# Building a Grip on Ribosomal Protein S7

The target is 40S ribosomal protein S7, from Laurasiatheria.

Target sequence: MLLRMEIEVDGGRKAIIIFVPVPQLKSFQKIQVRLVRELEKKFSGKHVVFIAQRKDSAQANSKSRTKNKQKRPRSRTLTAVHDAILEDLVFPSEIVGKRIRVKLDGSRLIKVHLDKAQQNNVEHKVETFSGVYKKLTGKDVNFEFPEFQL

Starting binder, a 69-residue minibinder: SFLEKIRRDLQELARELVEEVAEEEAEEDSEEAEEEIRELERLLEDIIDVVIEILRENPEILAEVRANQ

Structure prediction before any mutation:
């Protein structure tokens, strides 16, 4: 059975996260957009999100803090896993930039810039993406579709 | 039952998705294409199992799905 997770978003509604094994991710992406569309049609009001299952850094951190003296993921490795989760989350859109803002209370907010070409396909789900990312990584994120004029 | 109807609908969708990939790869390396198709079929069946289990565990979600049909 695939790993899955349920989270509460949008005023108490649940979003469903299904974890796809990494070796199968590329083949799955060929049909992912159509599959997600059909699932959302059939289960109106529920968002289904697919994320590649990466065991290393993020799972170890969420498992237990009392085990951190054994083997700690390197900061660079953990950041790579969290970045990959973002890329999976927003597929078929692409991340074109990220900025970190420090809030007044000292906490950090990541502003993620998405490619505008896919805006119509993903803009209705950005609140769900934020909730999922917060649940999986503990980080706050907002999504924007900037105009590129370069 | 309603859950069985949902499972059948999802299995039909999975069949359509697999057929699209199979048609795109029909004239290429058949051994590698067949392996990719089998892997995708297994993955889609696992996804269907997860979705059905979630609905079984959450009767309020299942009731919303039924009301919107």
């Amino acid at each position: 059975m695939l790993l899955r997770m349920e989270i509460e978003v949008d005023g108490g509604r649940k979003a469903i996260i299904i974890f796809v094994p990494v070796p199968q991710l590329k083949s799955f992406q060929k049909i992912q957009v159509r599959l997600v569309r059909e699932l959302e049609k059939k289960f109106s009001g529920k968002h289904v999100v697919f994320i590649a299952q990466r065991k290393d850094s993020a799972q170890a951190n969420s498992k237990s803090r009392t085990k951190n003296k054994q083997k700690r993921p390197r900061s660079r490795t953990l950041t790579a896993v969290h970045d990959a989760i973002l890329e999976d989350l927003v597929f078929p859109s692409e991340i074109v930039g990220k900025r970190i803002r420090v809030k007044l209370d000292g906490s950090r907010l990541i502003k993620v810039h998405l490619d505008k070409a896919q805006q119509n396909n993903v803009e209705h789900k950005v609140e769900t993406f934020s909730g999922v990312y917060k649940k999986l990584t503990g980080k706050d994120v907002n999504f924007e579709f900037p105009e590129f004029q370069l | 039952s309603f859950l069985e109807k949902i499972r059948r609908d999802l299995q039909e969708l999975a069949r359509e998705l697999v057929e699209e990939v199979a048609e795109e790869e029909a004239e290429e390396d058949s051994e590698e294409a067949e392996e990719e198709i089998r892997e995708l079929e297994r993955l889609l069946e696992d996804i269907i199992d997860v979705v059905i289990e979630i609905l079984r565990e959450n009767p309020e979600i299942l009731a919303e799905v039924r009301a919107n049909q």

Every structure here is a computer model, and every binding effect is a prediction judged from such a modelled interface; nothing was measured.

## Where helix 1 ends and helix 2 begins

Trial 1. With E24Q, this binder is predicted to grip the target far better, so the substitution is kept and becomes the reference. Residue 24 sits toward the end of the binder's helix 1. Here is the awkward part: neither the old Glu24 nor the new Gln24 holds a steady contact with the target. The substitution removes one negative charge, but the contacts don't tell us why that should matter so much.

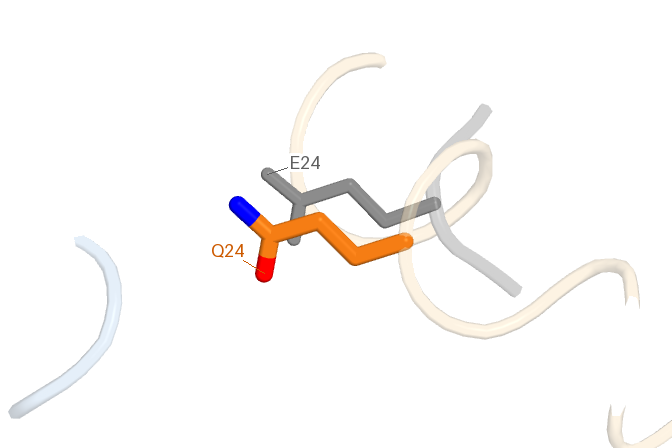
E24Q in close-up, with the old side chain in gray and the new one in orange; target residues would be blue, but none is close enough to be drawn. The close-ups each come from a single predicted structure, whose polar contacts are dashed; the discussion ignores those that don't recur across predictions.

Trial 2. Quick pass on E36Q with L55M, both on the binder's helix 2: the pair seems binding-neutral, by prediction, and the reference stays. Glu36 had a hydrogen bond to the target's Ser27 and a salt bridge with its Lys30. Gln36 only grazes those two, presumably because a neutral side chain can't form the salt bridge. Met55 still rests against the target's Phe43, as Leu55 did, and the binder's Ile61 now reaches Phe43 too. Whether that offsets the loss at 36, the pair can't say.

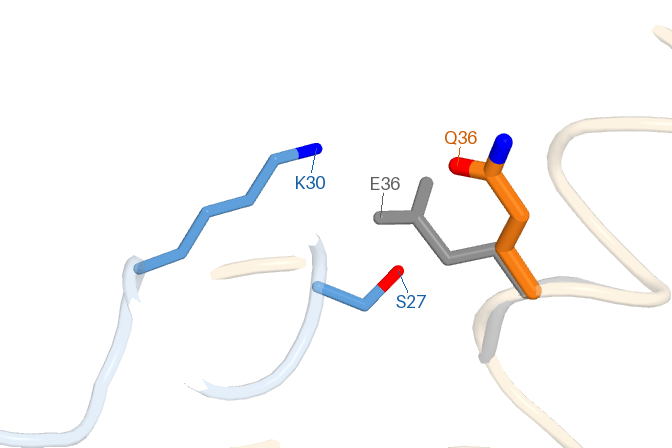
E36Q in close-up, with the target's Ser27 and Lys30.

## The greasy faces of helices 1 and 2

Trial 3. Incorporating L17I and I47A is predicted to reduce affinity by a large margin, and the reference stands. In the reference, Leu17 on helix 1 lies against the target's Ile31, Arg34 and Leu35, while Ile47 on helix 2 covers Ile18, Phe28 and Phe50. The model can't place this variant reliably, so there are no new contacts to read. A fair inference is that Ala47 is too small to cover what Ile47 covered, though the two changes were never separated.

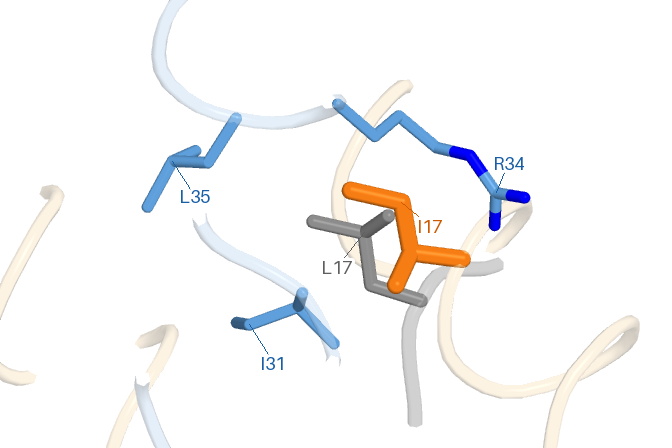
L17I in close-up, with the target's Ile31, Arg34 and Leu35.

Trial 4. Relative to the reference, L43A plus L55M is predicted to make the binder a far poorer partner for the target, so neither is kept. Leu43, on helix 2, nestles against the target's Leu2, Val20 and Phe28. Ala43 holds none of them steadily, probably because it is simply too short. Met55 keeps Phe43 and adds Lys42. Around them, the binder's Leu44 gains Leu35, and its Ile54 swaps Ile16 for Phe43. L55M also appeared in the neutral pair of trial 2, which makes position 43 the likelier culprit, but not a proven one.

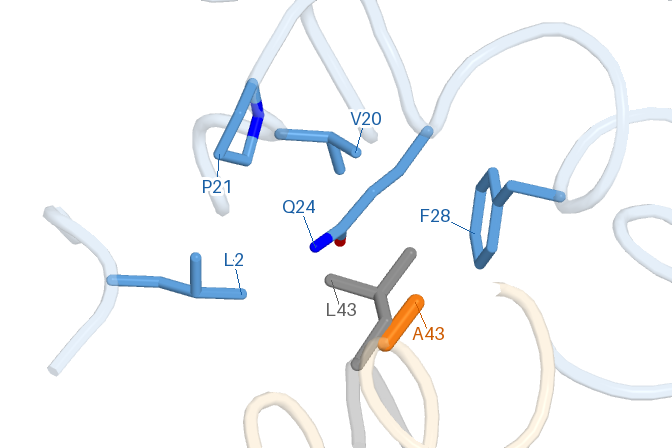
L43A in close-up, with the target's Leu2, Val20, Pro21, Gln24 and Phe28.

Trial 5. What D9Q and L17F produce together, where the target is concerned, is much weaker predicted binding; the reference is unchanged. Both sit on helix 1. Asp9 had a salt bridge with the target's Lys42, and Leu17 had its place on Ile31, Arg34 and Leu35. The model settles on no trustworthy arrangement for the variant. One plausible cost is that Gln9, being uncharged, can't restore the salt bridge.

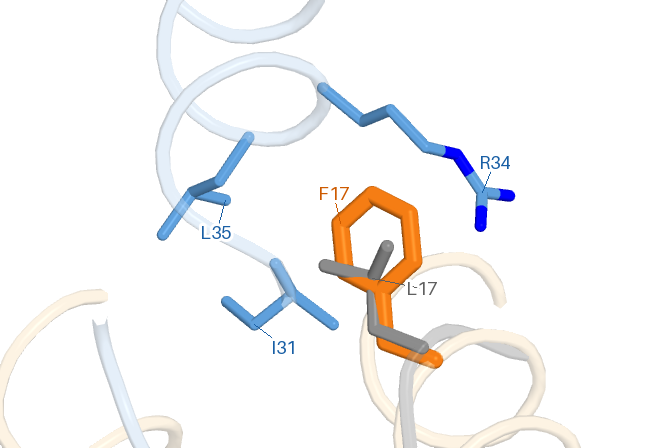
L17F in close-up, with the target's Ile31, Arg34 and Leu35.

Trial 6. The affinity of the L40M, L44R variant is predicted to drop sharply, and the reference holds. On helix 2, Leu40 leans on the target's Ile31, while Leu44 only brushes Ile31 and Leu35. Again, the variant's modelled position is too uncertain to interpret. My inference is that Arg44 fares badly because it brings a positive charge to a greasy spot.

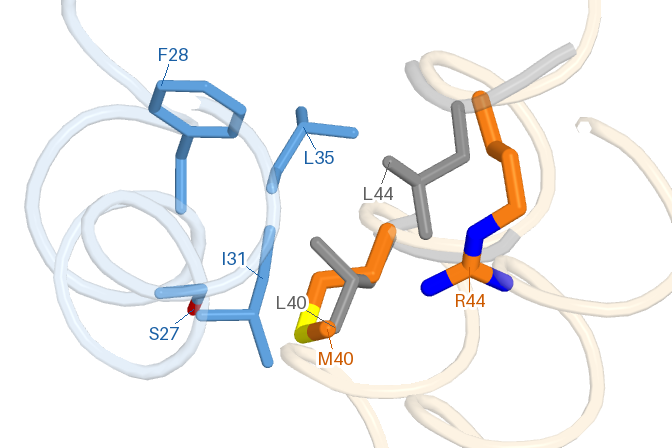
L40M and L44R in close-up, with the variant laid onto the earlier design's pose and the target's Ser27, Phe28, Ile31 and Leu35 drawn.

Trial 7. With L43I, this binder is predicted to grip the target far worse, so Leu43 stays in the reference. This substitution stands alone, so the result belongs to position 43. Ile43 still touches the target's Leu2 and Val20, but it exchanges Phe28 for Gln24. Leu44 picks up Leu35 nearby. Leucine and isoleucine are equally greasy and equal in size, so the likely issue is shape: the branch sits in a different place, and the Phe28 contact goes.

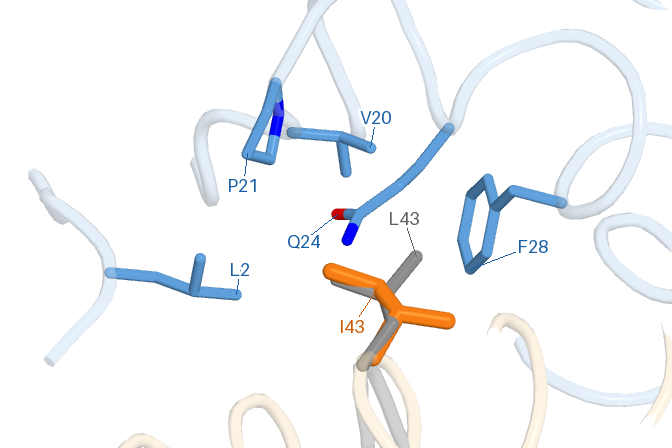
L43I in close-up, with the target's Leu2, Val20, Pro21, Gln24 and Phe28.

## Helix 3 and the middle of helix 2

Trial 8. Quick pass on E36Q with V65W: the pair seems to hurt binding, by prediction, and the reference remains. Residue 65 is on helix 3, where Val65 rests on the target's Phe43. Trp65 keeps Phe43, adds Lys42, and its side chain hydrogen-bonds to Lys42's backbone. Gln36, as before, merely skims Ser27 and Lys30. Ile61 gains Phe43, but Asp9 loses its salt bridge with Lys42, Leu10 loses Lys42, and Leu55 loses Phe43. Perhaps the large Trp65 crowds its neighbors out; E36Q may share the blame.

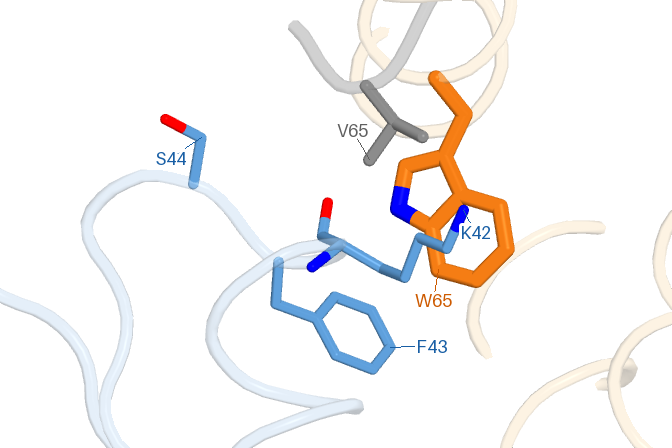
V65W in close-up, with the target's Lys42, Phe43 and Ser44.

Trial 9. Incorporating L44W and E64K is predicted to reduce affinity greatly, and neither enters the reference. Leu44, on helix 2, has only light contact with the target's Ile31 and Leu35. Glu64, on helix 3, has a salt bridge with Lys46. No dependable placement comes out for the variant. One likely problem is charge: Lys64 would face the target's Lys46 with the same sign.

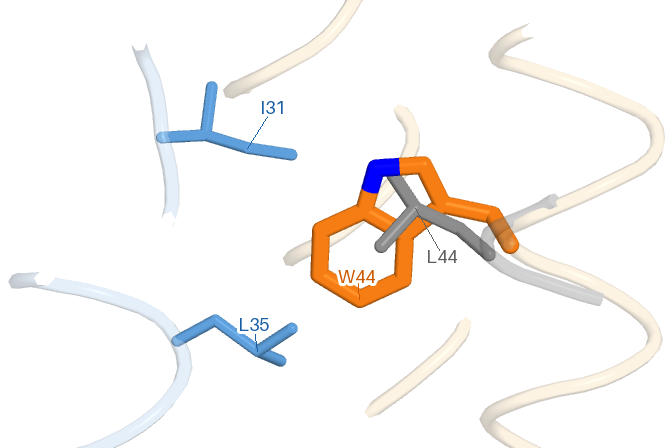
L44W in close-up, with the target's Ile31 and Leu35.

Trial 10. Relative to the reference, D46F plus V50D is predicted to make a far poorer binder of the target; the reference stays put. Both are on helix 2. Phe46 still sits on the target's Leu2, as Asp46 did. Val50 touched Met1, Leu2, Arg4 and Ile18, and Asp50 keeps only Leu2. Elsewhere, Ile54 lets go of Ile16, Ile61 gains Phe43, and Glu64's backbone hydrogen-bonds to Ser44. A charged Asp50 is probably a poor match for a mostly greasy patch, though D46F came along with it.

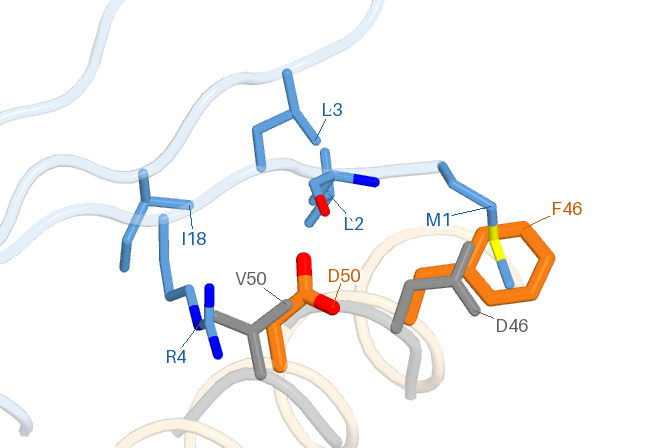
V50D and D46F in close-up, with the target's Met1, Leu2, Leu3, Arg4 and Ile18.

Trial 11. What D9G and L17F produce, where the target is concerned, is far weaker predicted binding, and the reference carries on. We're back on helix 1, with the same two positions as trial 5. Asp9's salt bridge with the target's Lys42 can't survive, since glycine has no side chain. Beyond that, the modelled pose is too unsure to say what Phe17 does in place of Leu17.

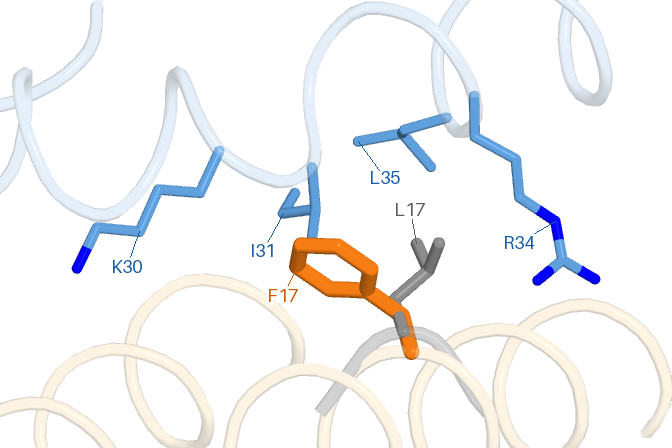
L17F in close-up, with the variant laid onto the earlier design's pose and the target's Lys30, Ile31, Arg34 and Leu35 drawn.

Trial 12. The affinity of the L17F, N58H variant is predicted to decrease by a wide margin, so the reference is untouched. Asn58, in the loop before helix 3, had a hydrogen bond to the target's Glu6. This time the whole binder shifts, and neither Phe17 nor His58 finds a steady contact. Other contacts go as well: Glu36 with Lys30, Leu40 with Ile31, Glu60 with Lys14. Phe17 may be too big for Leu17's place, but it has yet to be tried alone.

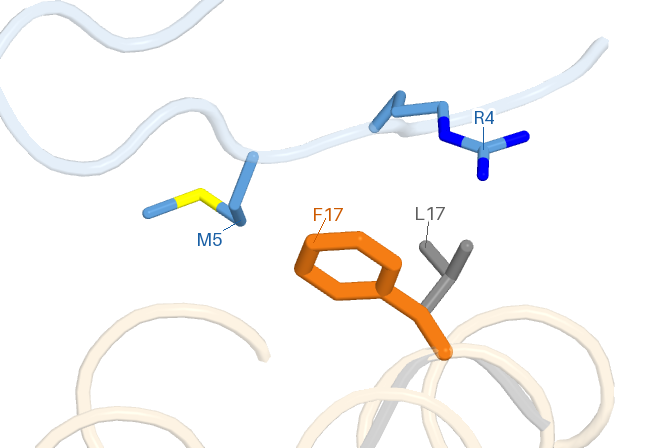
L17F in close-up, with the old binder laid onto the new pose and the target's Arg4 and Met5 drawn.

## The edge of the sheet, and helix 1 again

Trial 13. With V50T and L55F, this binder is predicted to grip the target better, and both substitutions enter the reference. Thr50 gives up the target's Met1 and Ile18 but keeps Leu2 and Arg4, and its side chain hydrogen-bonds to Leu2's backbone. Phe55 stays on Phe43. Around them, Ile47 gains Leu35, Ile54 gains Phe43, Leu10 trades Lys42 for Leu39, and Leu43 loses Leu2. The new hydrogen bond, which valine's side chain couldn't make, is one plausible reason, but the pair shares the credit.

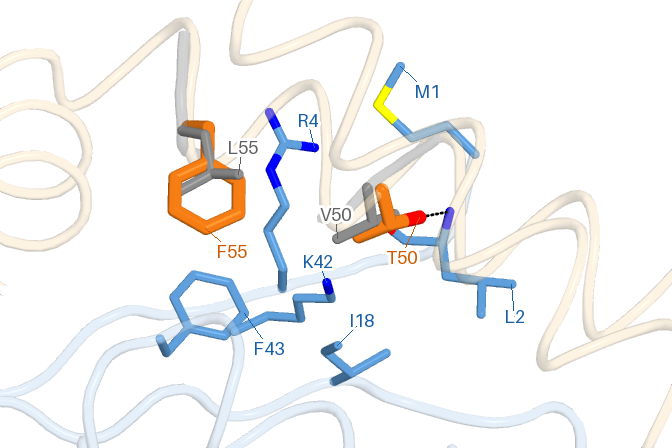
V50T and L55F in close-up, with the target's Met1, Leu2, Arg4, Ile18, Lys42 and Phe43.

Trial 14. Quick pass on E39Q with D46A, both on helix 2: binding-neutral, it seems, by prediction. The reference keeps Glu39 and Asp46. Gln39 skims the target's Gln24 just as Glu39 did, and Ala46 still rests on Leu2. With the contacts so little changed, a flat result is no surprise.

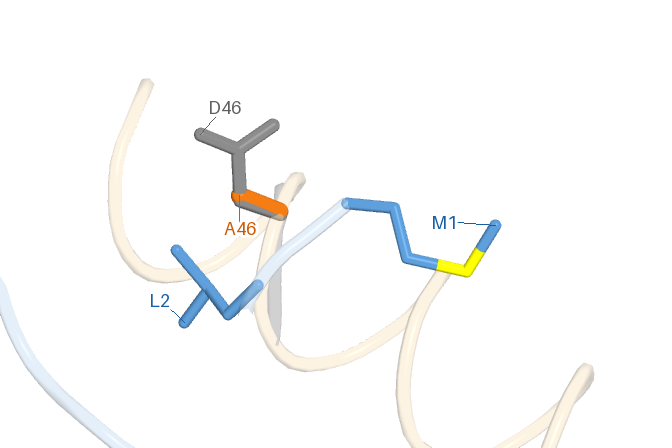
D46A in close-up, with the target's Met1 and Leu2.

Trial 15. Incorporating E4G is not predicted to alter affinity noticeably, and the reference keeps Glu4. This residue is near the start of helix 1, and neither version has a steady contact with the target. There was, it seems, no contact here to lose.

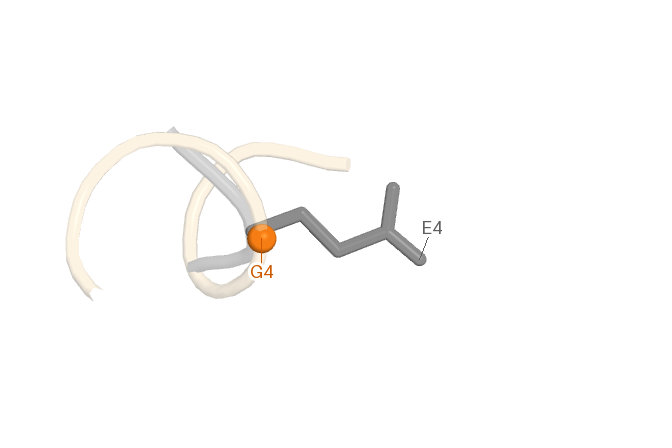
E4G in close-up; no target residue is close enough to be drawn.

Trial 16. Relative to the reference, E16M plus L17I is predicted to make a much poorer binder of the target, so both are dropped. Glu16, on helix 1, had a salt bridge with the target's Arg34. Met16 has no steady contact, and without a charge it can't replace that bridge. Next door, Ile17 keeps Ile31 and Arg34 but loses Leu35. Asn58 gains a hydrogen bond to Glu6, while Glu36 no longer rests on Ser27.

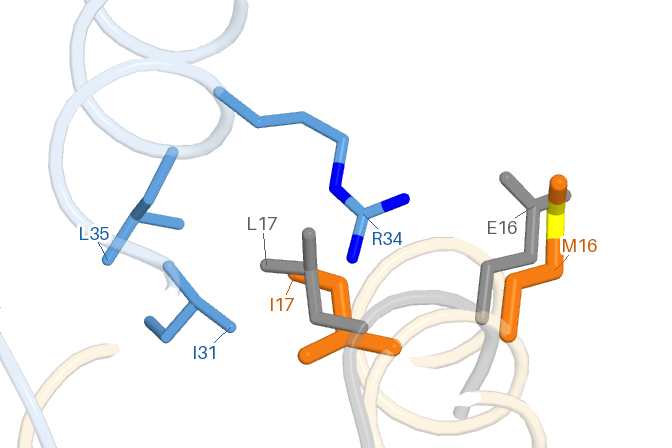
L17I and E16M in close-up, with the target's Ile31, Arg34 and Leu35.

## From the target's first residues to the helix 3 rim

Trial 17. What T50I and E53Q produce, where the target is concerned, is far weaker predicted binding; Thr50 and Glu53 remain in the reference. Ile50 keeps the target's Leu2 and Arg4 and gains Ile18, but loses the hydrogen bond to Leu2's backbone, which its side chain can't make. Glu53 had lain against Met1 and Arg4; Gln53 holds neither. There are gains: Glu39 bonds to Gln24, Leu43 meets Leu2, Ile47 meets Ile18. There are also losses: Asp9's packing on Lys42, Ile47's on Leu35, and Glu60's salt bridge with Lys14.

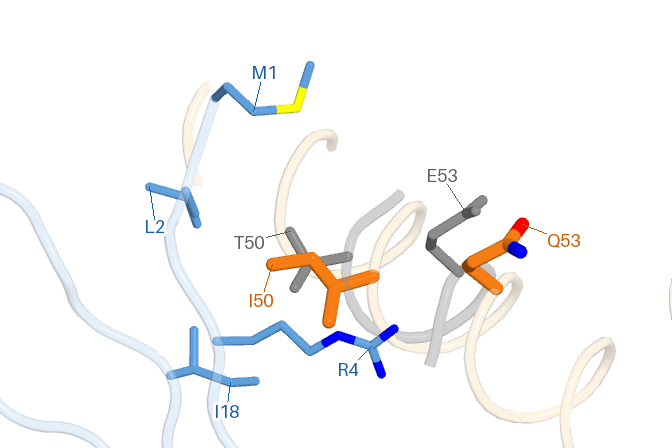
T50I and E53Q in close-up, with the target's Met1, Leu2, Arg4 and Ile18.

Trial 18. The affinity of the D46A, V65A variant is predicted to increase, and both substitutions join the reference. Ala46 still sits on the target's Leu2. Ala65 gives up Phe43 and only skims Lys42 and Ser44. Glu64 now rests on Ser44, while Glu20 loses its salt bridge with Arg34. That tally doesn't clearly explain a gain. Perhaps the small, uncharged Ala46 simply suits greasy Leu2 better than Asp46 did, though D46A made no visible difference beside E39Q.

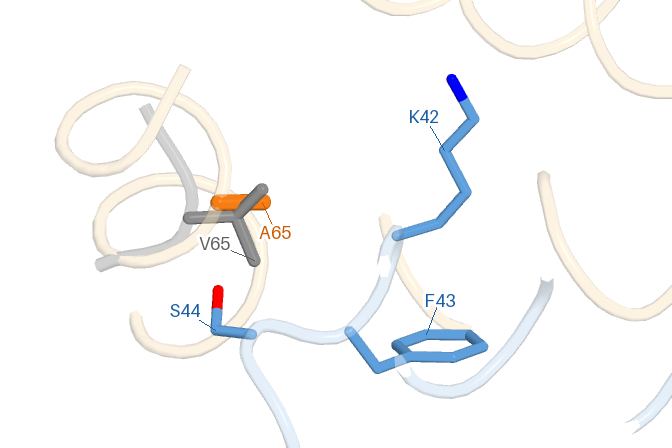
V65A in close-up, with the target's Lys42, Phe43 and Ser44.

Trial 19. With L13W and A46F, this binder is predicted to grip the target worse, and the reference keeps Leu13 and Ala46. On helix 1, Trp13 holds the target's Glu38 and adds Arg34 and Leu35. On helix 2, Phe46 leaves Leu2 for Leu3, Val20 and Pro21. Leu10 gains Lys42, Glu36 gains Leu25, and Glu20 regains its salt bridge with Arg34. Yet Glu16 loses its own bridge to Arg34, and Asp9 its packing on Lys42, even as Lys5 moves away from that like-charged lysine. Two bulky side chains may disturb more than they add.

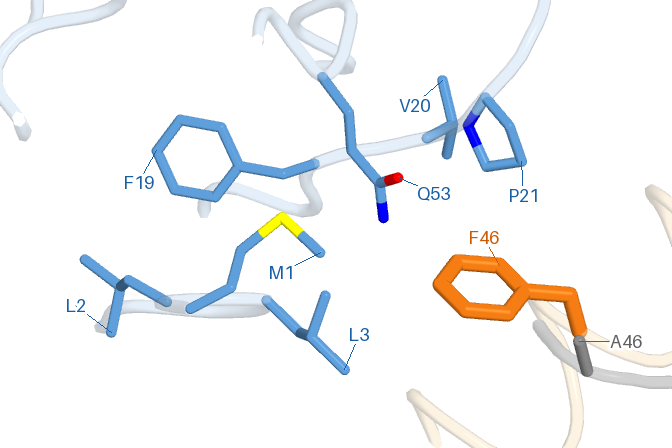
A46F in close-up, with the target's Met1, Leu2, Leu3, Phe19, Val20, Pro21 and Gln53.

## What this target wants from a binder

The overall best is the reference left by trial 18: the starting binder with E24Q, D46A, V50T, L55F and V65A. It is predicted to bind far better than the start.

Final binder: SFLEKIRRDLQELARELVEEVAEQEAEEDSEEAEEEIRELERLLEAIIDTVIEIFRENPEILAEARANQ

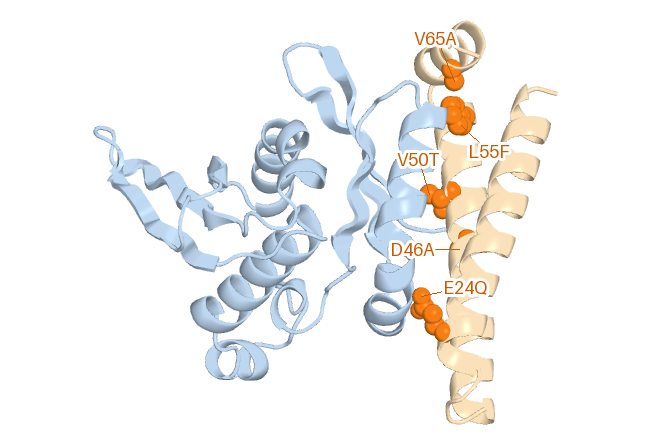
The whole final complex, with the target in pale blue, the binder in pale orange, and the side chains that differ from the start as orange spheres.

The predictions favor a greasy center with an acidic surround. Leu43 is the clearest lesson: isoleucine alone costs a great deal, and alanine fails in a pair. Leu17 looks similarly demanding, since phenylalanine and isoleucine both fail there, though always in company. Keep Leu44 as well; arginine and tryptophan each sit in a failing pair.

Position 50 favors a small side chain that can hydrogen-bond to Leu2's backbone. Threonine came in with a gain, while aspartate and isoleucine came in with large losses, all in pairs. At 55, something greasy should meet Phe43, and phenylalanine arrived with an improvement. At 46 and 65, alanine is the favored choice, and the bulky aromatics tried there came with losses.

Around that center, the target offers Arg4, Lys14, Lys30, Arg34, Lys42 and Lys46. The predictions favor keeping acids facing them: Glu57, Glu60, Glu25 and Glu36, Glu16, Asp9 and Glu64. Glu36 may be the more forgiving one, since glutamine there was neutral in one pair and worse in another.

What to avoid, then, is a positive charge facing those lysines and arginines, a charge in the greasy center, and extra bulk where the fit is already close. And keep one puzzle in mind: E24Q, a large predicted gain with no contact to explain it.